A binder to this site on O-acetyl-ADP-ribose deacetylase has to fit a surface made mostly of loops. Exposed backbone and charged side chains lie among methionines and aromatic rings, so the problem is to cover the nonpolar patches without burying their polar neighbours unpaired.

Target sequence: MPLEIVQGDITKMKVDAVVNAANRSLMMGGGVCGAIFRAAGVKALQAECDGIGYCRMGGAVITRGYALDAKYVIHTVGPVWQGGEYREEQILTASYTNSLNLALAHKLHSIAFPLISAGIFGYPAKEAIRVAVSAIRRFPHLHDMKVYLVLFDRETFELAEGI

The starting design is an 82-residue minibinder: QKEFNEEDEEYYEKLQWAKEFLFAMKEFGMDEELYKKFEKILEKARKLFKEGAEPEKLEEAFEELMEMMMYVKEELYEKIMQ

Folding the sequences together gives this model.
């Protein structure tokens, strides 16, 4: 199965890349972003991110994974939820698609996603899951890649059951 | 779904970017007085944008927002890297 939904800690995934739910400044944040930075090594990862400088909403950039089991971190910026009328679904879809294309371009064979935009950015969890699953399942090169959607808490994981 | 011309797209992106800093200030427990000042400036820019205010008013509000955002970014970076 090319897509697997798991409950767990994304920083522990043994994959080629983990995806960071990043901000545009590529600065260490809270939540999943903070966990990834701490696990990778804050100073080293932040220094590489500073060299890139910026990531546009819906875009993706790649860095080394440093102390993570993953070889790389792919940083992507999902939308801040504004109620659904500001193309949030389209932008969030682009975050998944652009991250997958970046992984493919680097010849990676496995990638782990958090639930992008569902934390402090406010995207409703059930809708965010639906967007994630749809974007990943429709990826044309999915047969070449093992993709994990890693959901941290049990409530969110239970929302994903039956999708 | 709302459509924006190129100028409105640029303003919208700046509002989103500023909101990311507002979230980060809360997550890292930045000074409350600084938080409220930034929030006020952001809300002023957001309201003028939503109202379709005069270009000069929009430019002035967004210049103030960007200046304050750069200050907040530096303070936040120092807090995070400690």
């Amino acid at each position: 199965m090319p897509l697997e939904i798991v409950q767990g800690d994304i920083t522990k995934m043994k994959v080629d890349a983990v995806v960071n739910a990043a901000n545009r400044s590529l600065m260490m944040g809270g939540g999943v972003c903070g966990a990834i930075f701490r696990a990778a090594g804050v100073k080293a990862l932040q220094a590489e991110c500073d060299g890139i400088g910026y990531c546009r909403m819906g875009g993706a950039v790649i860095t080394r994974g440093y102390a993570l089991d993953a070889k790389y971190v792919i940083h992507t910026v999902g939308p801040v939820w504004q109620g659904g009328e500001y193309r949030e679904e389209q932008i969030l879809t682009a975050s998944y698609t652009n991250s997958l294309n970046l992984a493919l371009a680097h010849k990676l064979h496995s990638i782990a996603f958090p639930l992008i935009s569902a934390g402090i950015f406010g995207y409703p969890a059930k809708e965010a899951i639906r967007v994630a699953v749809s974007a990943i399942r429709r990826f044309p090169h999915l047969h070449d890649m093992k993709v994990y959607l890693v959901l941290f808490d049990r409530e969110t994981f239970e929302l994903a059951e039956g999708i | 779904q709302k459509e924006f011309n190129e100028e409105d797209e640029e303003y919208y992106e700046k509002l989103q970017w500023a909101k990311e800093f507002l979230f980060a200030m809360k997550e890292f427990g930045m000074d409350e007085e600084l938080y409220k000042k930034f929030e006020k400036i952001l809300e002023k820019a957001r309201k003028l944008f939503k109202e379709g205010a005069e270009p000069e008013k929009l430019e002035e509000a967004f210049e103030e927002l960007m200046e304050m955002m750069m200050y907040v970014k530096e303070e936040l970076y120092e807090k995070i890297m400690q």

Its N-terminal loop, first helix and third helix meet the target. All structures here, and all verdicts on whether binding rises, falls or holds, are computed rather than measured.

## Round 1: Met81

Asparagine goes in place of Met81, which in the binder's third helix rests against target Lys43 and Gln46. With this substitution, the modelled complex seems far more loosely bound, and the starting design remains the incumbent. No reliable pose emerges. A short, polar amide probably cannot cover the hydrocarbon stems of those target side chains as methionine does.

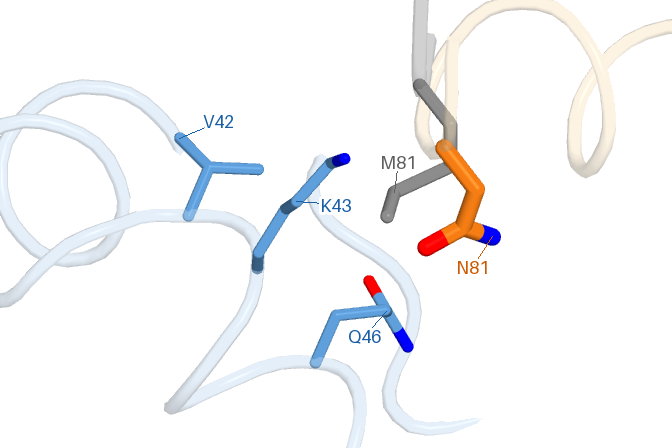
Asparagine (orange) in place of binder Met81 (gray), with target Val42, Lys43 and Gln46 (blue). In every panel, a dashed line is a polar contact in that particular model; the description keeps to bonds found in a majority of the models.

## Round 2: Phe21

Leucine goes in place of Phe21, a first-helix residue that only grazes target Ser25 and Met27. Versus the incumbent, the variant is predicted to bind about equally well, and it is not kept. Leucine still brushes Met27. Binder Tyr12 gains a hydrogen bond to the backbone of target Tyr86, while binder Gln16 loses its bond to target Gln82. The phenyl ring appears to add little.

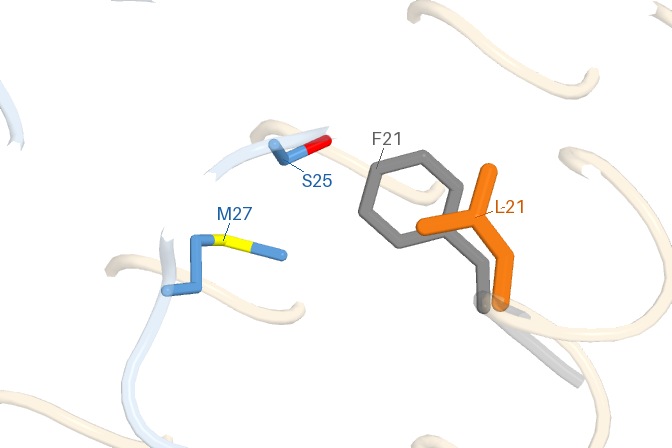
Leucine in place of binder Phe21, with target Ser25 and Met27.

## Round 3: Lys2

Glutamate goes in place of Lys2, which in the binder's N-terminal loop lies against target Tyr86 and makes a backbone-to-backbone hydrogen bond with target Glu85. According to the prediction, this variant binds worse than the incumbent, so lysine stays. Glutamate merely skims target Arg87, and binder Gln1 loses its hold on target Gly84, Glu85 and Arg87. The substitution seems to unseat the tip of the loop.

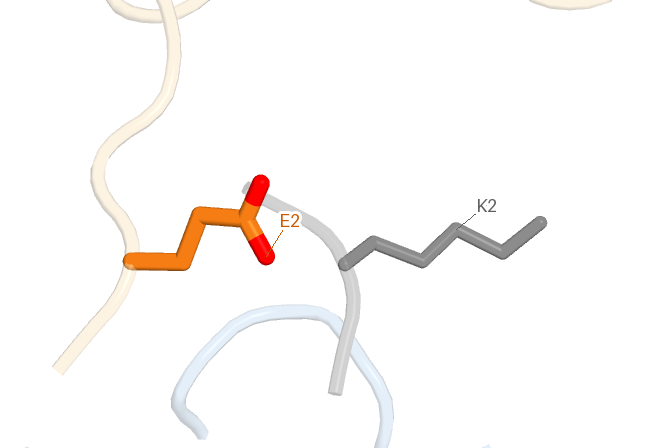
Glutamate in place of binder Lys2, with the old binder laid onto the new pose and no target residue near enough to draw.

## Round 4: Glu3

Isoleucine goes in place of Glu3, a binder loop residue with no lasting target contact. The modelled interaction keeps roughly the strength of the incumbent, which stands. Isoleucine finds no steady partner either, which probably explains why trading a charge for a hydrocarbon matters so little.

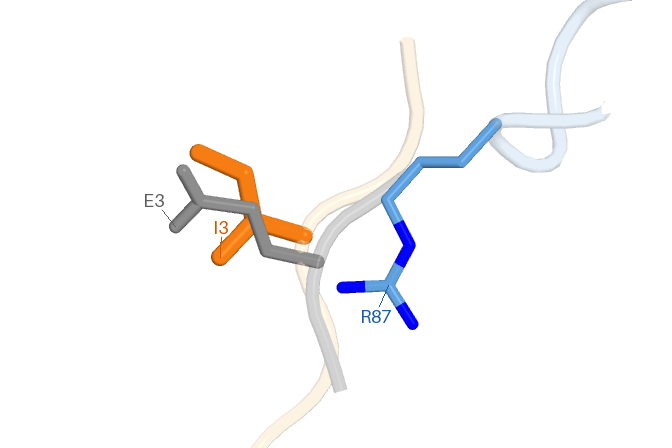
Isoleucine in place of binder Glu3, with target Arg87.

## Round 5: Glu13

Aspartate goes in place of Glu13, a first-helix residue whose backbone hydrogen-bonds to target Arg24. With aspartate, the computed complex seems more tightly bound, and this variant becomes the incumbent. Asp13 forms a salt bridge with Arg24. The charge is unchanged, so the likely gain is geometric: a side chain shorter by one methylene sets its carboxylate where the arginine can meet it.

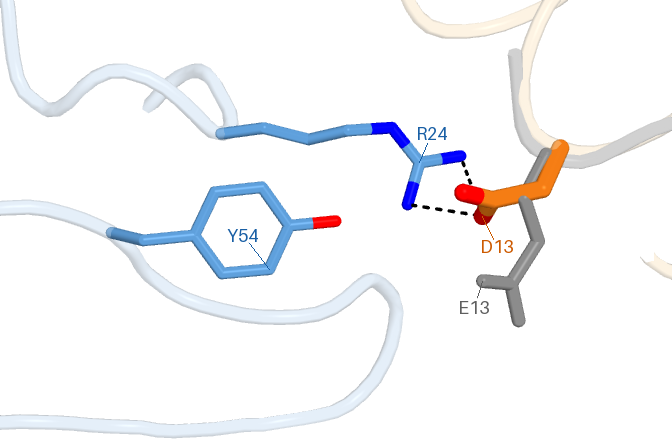
Aspartate in place of binder Glu13, with target Arg24 and Tyr54.

## Round 6: Lys2

Leucine goes in place of binder Lys2, the partner of target Glu85 and Tyr86. Versus the incumbent, it is predicted to bind worse and is dropped. Leucine makes no stable contact, and binder Gln1 again lets go of target Gly84, Glu85 and Arg87. A branched hydrocarbon apparently cannot seat the loop as lysine does.

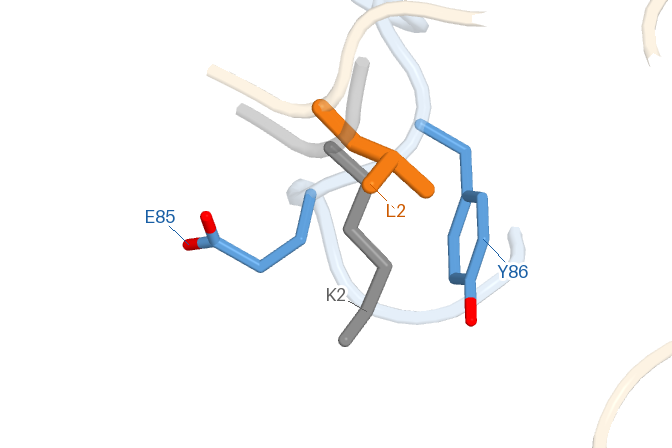
Leucine in place of binder Lys2, with target Glu85 and Tyr86.

## Round 7: Gln16

Tyrosine goes in place of Gln16 in the binder's first helix. The glutamine touches target Met57 and Val80 and hydrogen-bonds to target Gln82 and the Val80 backbone. According to the prediction, the variant binds far worse than the incumbent, and it is discarded. It cannot be placed on the target with confidence. The rigid ring may be too bulky for a space that suits a slim amide.

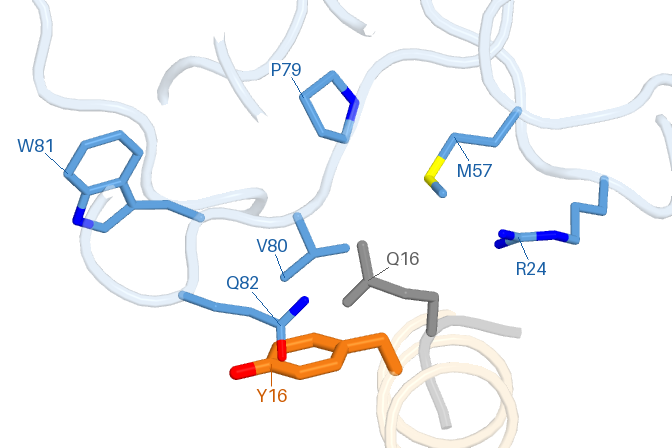
Tyrosine in place of binder Gln16, with target residues including Met57, Val80 and Gln82.

## Round 8: Trp17

Tyrosine goes in place of Trp17, which extends from the first helix to lie against target Arg24 and Tyr54 and hydrogen-bond to target Ser25. The predicted interaction gains strength over the incumbent, and the substitution is carried forward. Tyr17 makes the same contacts, so these do not explain the gain. The smaller ring may simply fit with less strain.

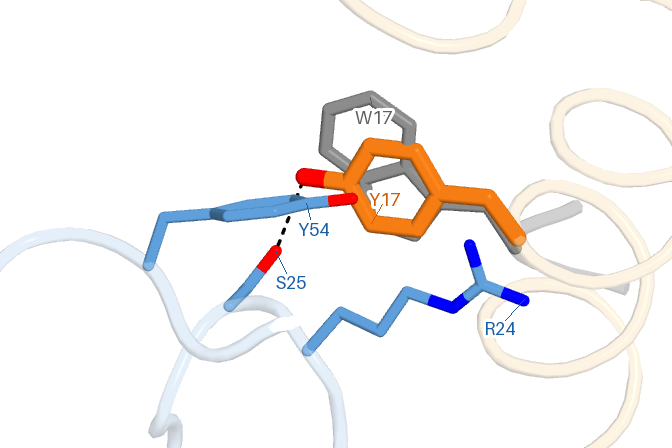
Tyrosine in place of binder Trp17, with target Arg24, Ser25 and Tyr54.

## Round 9: Glu27

Arginine goes in place of Glu27, a first-helix residue that hydrogen-bonds to the backbone of target Gly30 and leans on target Ile120. With arginine, the modelled complex seems much more loosely bound, so glutamate stays. No trustworthy pose results. This glycine-rich target loop probably offers a backbone NH, from which a carboxylate can accept a hydrogen bond and arginine's larger, positive side chain cannot.

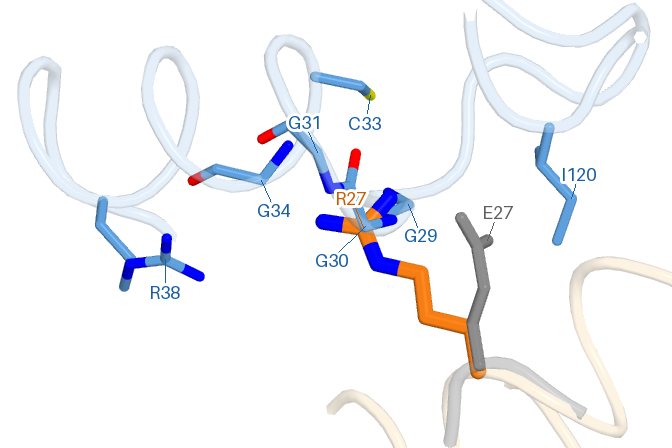
Arginine in place of binder Glu27, laid onto the earlier design's pose, with target residues including Gly29, Gly30, Gly31 and Ile120.

## Round 10: Tyr12

Tryptophan goes in place of Tyr12, a first-helix residue resting on target Tyr86. Versus the incumbent, the variant is predicted to bind better, and it takes over. Trp12 keeps Tyr86 and also reaches target Gln82, although binder Gln16 loses its hydrogen bond to the backbone of target Val80. The broader ring plausibly covers enough extra surface to outweigh that loss.

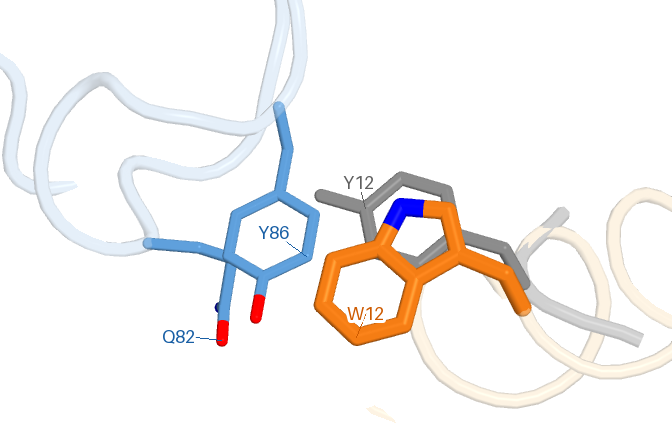
Tryptophan in place of binder Tyr12, with target Gln82 and Tyr86.

## Round 11: Glu20

Glutamine goes in place of Glu20 in the first helix. The glutamate nestles against target Asn23, Arg24 and Phe121, forming a salt bridge with Arg24 and a hydrogen bond to its backbone. According to the prediction, the variant binds far worse than the incumbent, and it is rejected.

Glutamine keeps the hydrogen bond but loses the salt bridge and the packing with Arg24. Binder Tyr17 also parts from target Ser25 and Tyr54, while binder Gln16 and Lys19 gain contact with target Val80. Since the two side chains are nearly alike in shape, the charge is probably what holds this stretch of helix in position.

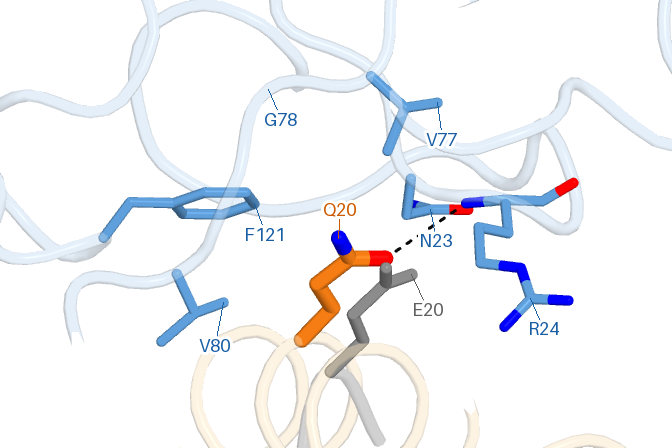
Glutamine in place of binder Glu20, with target residues including Asn23, Arg24 and Phe121.

## Round 12: Ala24

Leucine goes in place of binder Ala24, a first-helix residue with no persistent target contact. The computed interaction is about as strong as the incumbent's, and alanine stays. Leucine lightly touches target Asn23, Met28 and Gly29, and binder Ile80 picks up target Met27. There seems to be room for bulk here, but little reward.

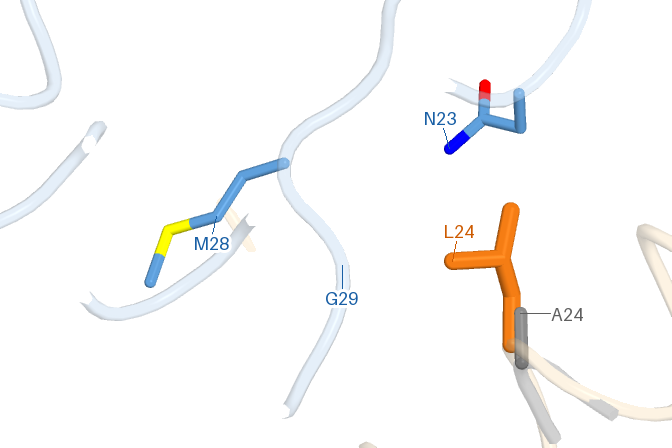
Leucine in place of binder Ala24, with target Asn23, Met28 and Gly29.

## Round 13: Lys19

Methionine goes in place of Lys19, which from the first helix just reaches target Val80 and Gln82. With methionine, the predicted complex seems far more loosely bound, and the incumbent stands. Met19 settles against both residues. Binder Trp12 shifts from target Gln82 to Met57 and Ile91, and binder Gln16 trades its packing with Gln82 for a hydrogen bond to the Val80 backbone. Methionine may displace its neighbours, but the contacts do not account for so large a loss.

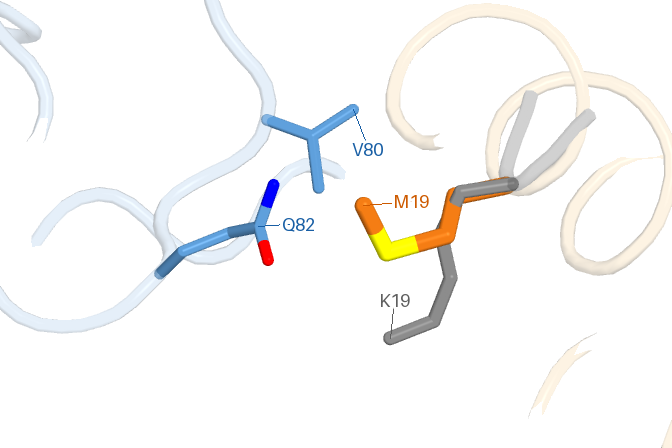
Methionine in place of binder Lys19, with target Val80 and Gln82.

## Round 14: Lys2

Arginine goes in place of binder Lys2, which still pairs with the backbone of target Glu85 and lies along Tyr86. Versus the incumbent, it is predicted to bind far worse and is set aside. Arginine only grazes Glu85, and binder Gln1 loses its hydrogen bonds to target Gly84 and Arg87. Acidic, nonpolar and basic replacements all disturb this loop, which suggests that it depends on lysine's particular shape and that positive charge alone is insufficient.

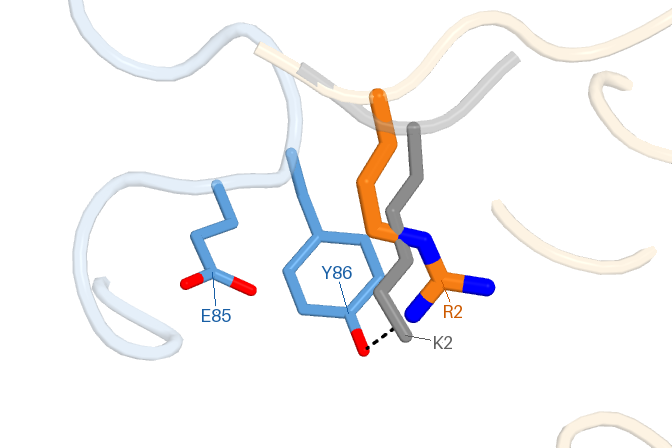
Arginine in place of binder Lys2, with target Glu85 and Tyr86.

## Round 15: Gln1

Methionine goes in place of binder Gln1, which touches target Glu85 and hydrogen-bonds to the backbones of target Gly84 and Arg87. The modelled interaction loses a great deal of strength against the incumbent, so glutamine is retained. Methionine lies against target Arg87 and Gln90 instead. Binder Lys2 gains a hydrogen bond to target Tyr86, and binder Ile80 meets target Met27, but these contacts apparently cannot replace the amide's bonds to the backbone.

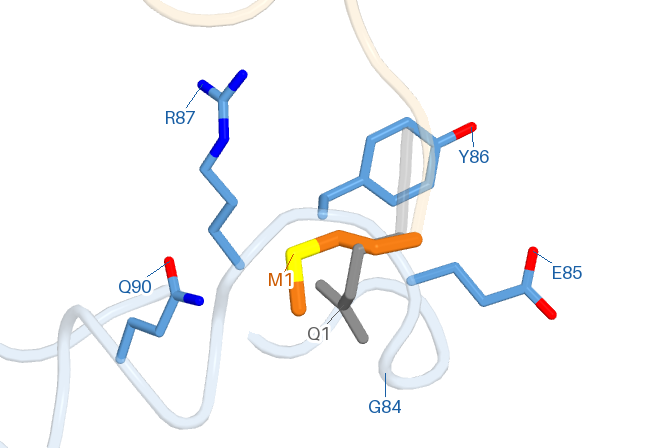
Methionine in place of binder Gln1, with target residues including Gly84, Glu85, Arg87 and Gln90.

## The resulting design

The best design carries aspartate in place of Glu13, tyrosine in place of Trp17 and tryptophan in place of Tyr12. It is predicted to bind far better than the start, with a confidently modelled interface.

Final sequence: QKEFNEEDEEYWDKLQYAKEFLFAMKEFGMDEELYKKFEKILEKARKLFKEGAEPEKLEEAFEELMEMMMYVKEELYEKIMQ

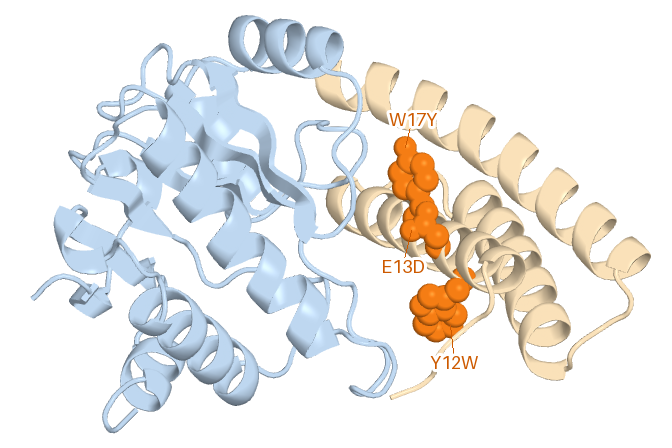
The whole final complex, with the target pale blue, the binder pale orange and side chains that differ from the start as orange spheres.

## What the target wants

The predictions favor a first helix with precisely placed acids: Asp13 and Glu20 at target Arg24, and Glu27 at the backbone of target Gly30. They also favor aromatics sized to their sites, with the broad Trp12 over target Gln82 and Tyr86 and the smaller Tyr17 beside target Arg24, Ser25 and Tyr54. Binder Gln1 and Lys2 are preferred along the target's Gly84 to Arg87 loop, Gln16 and Lys19 near target Gln82, and the long, nonpolar Met81 against target Lys43 and Gln46.

Other modelled contacts remain untested by substitution. Binder Glu9 pairs with target Arg87, binder Phe4 meets target Tyr86, and binder Phe23 covers target Val80, Ile120 and Phe121. Binder Phe28, Lys73, Leu76, Tyr77 and Ile80 gather around target Met27 and Met28.

The substitutions tried at binder positions 3, 21 and 24 leave predicted binding about level. The predictions argue against neutralizing Glu20, reversing the charge of Glu27, putting a bulky ring at position 16 or a short amide at 81, and replacing Lys2. They also disfavor methionine at positions 1 and 19, even though it makes new contacts at both.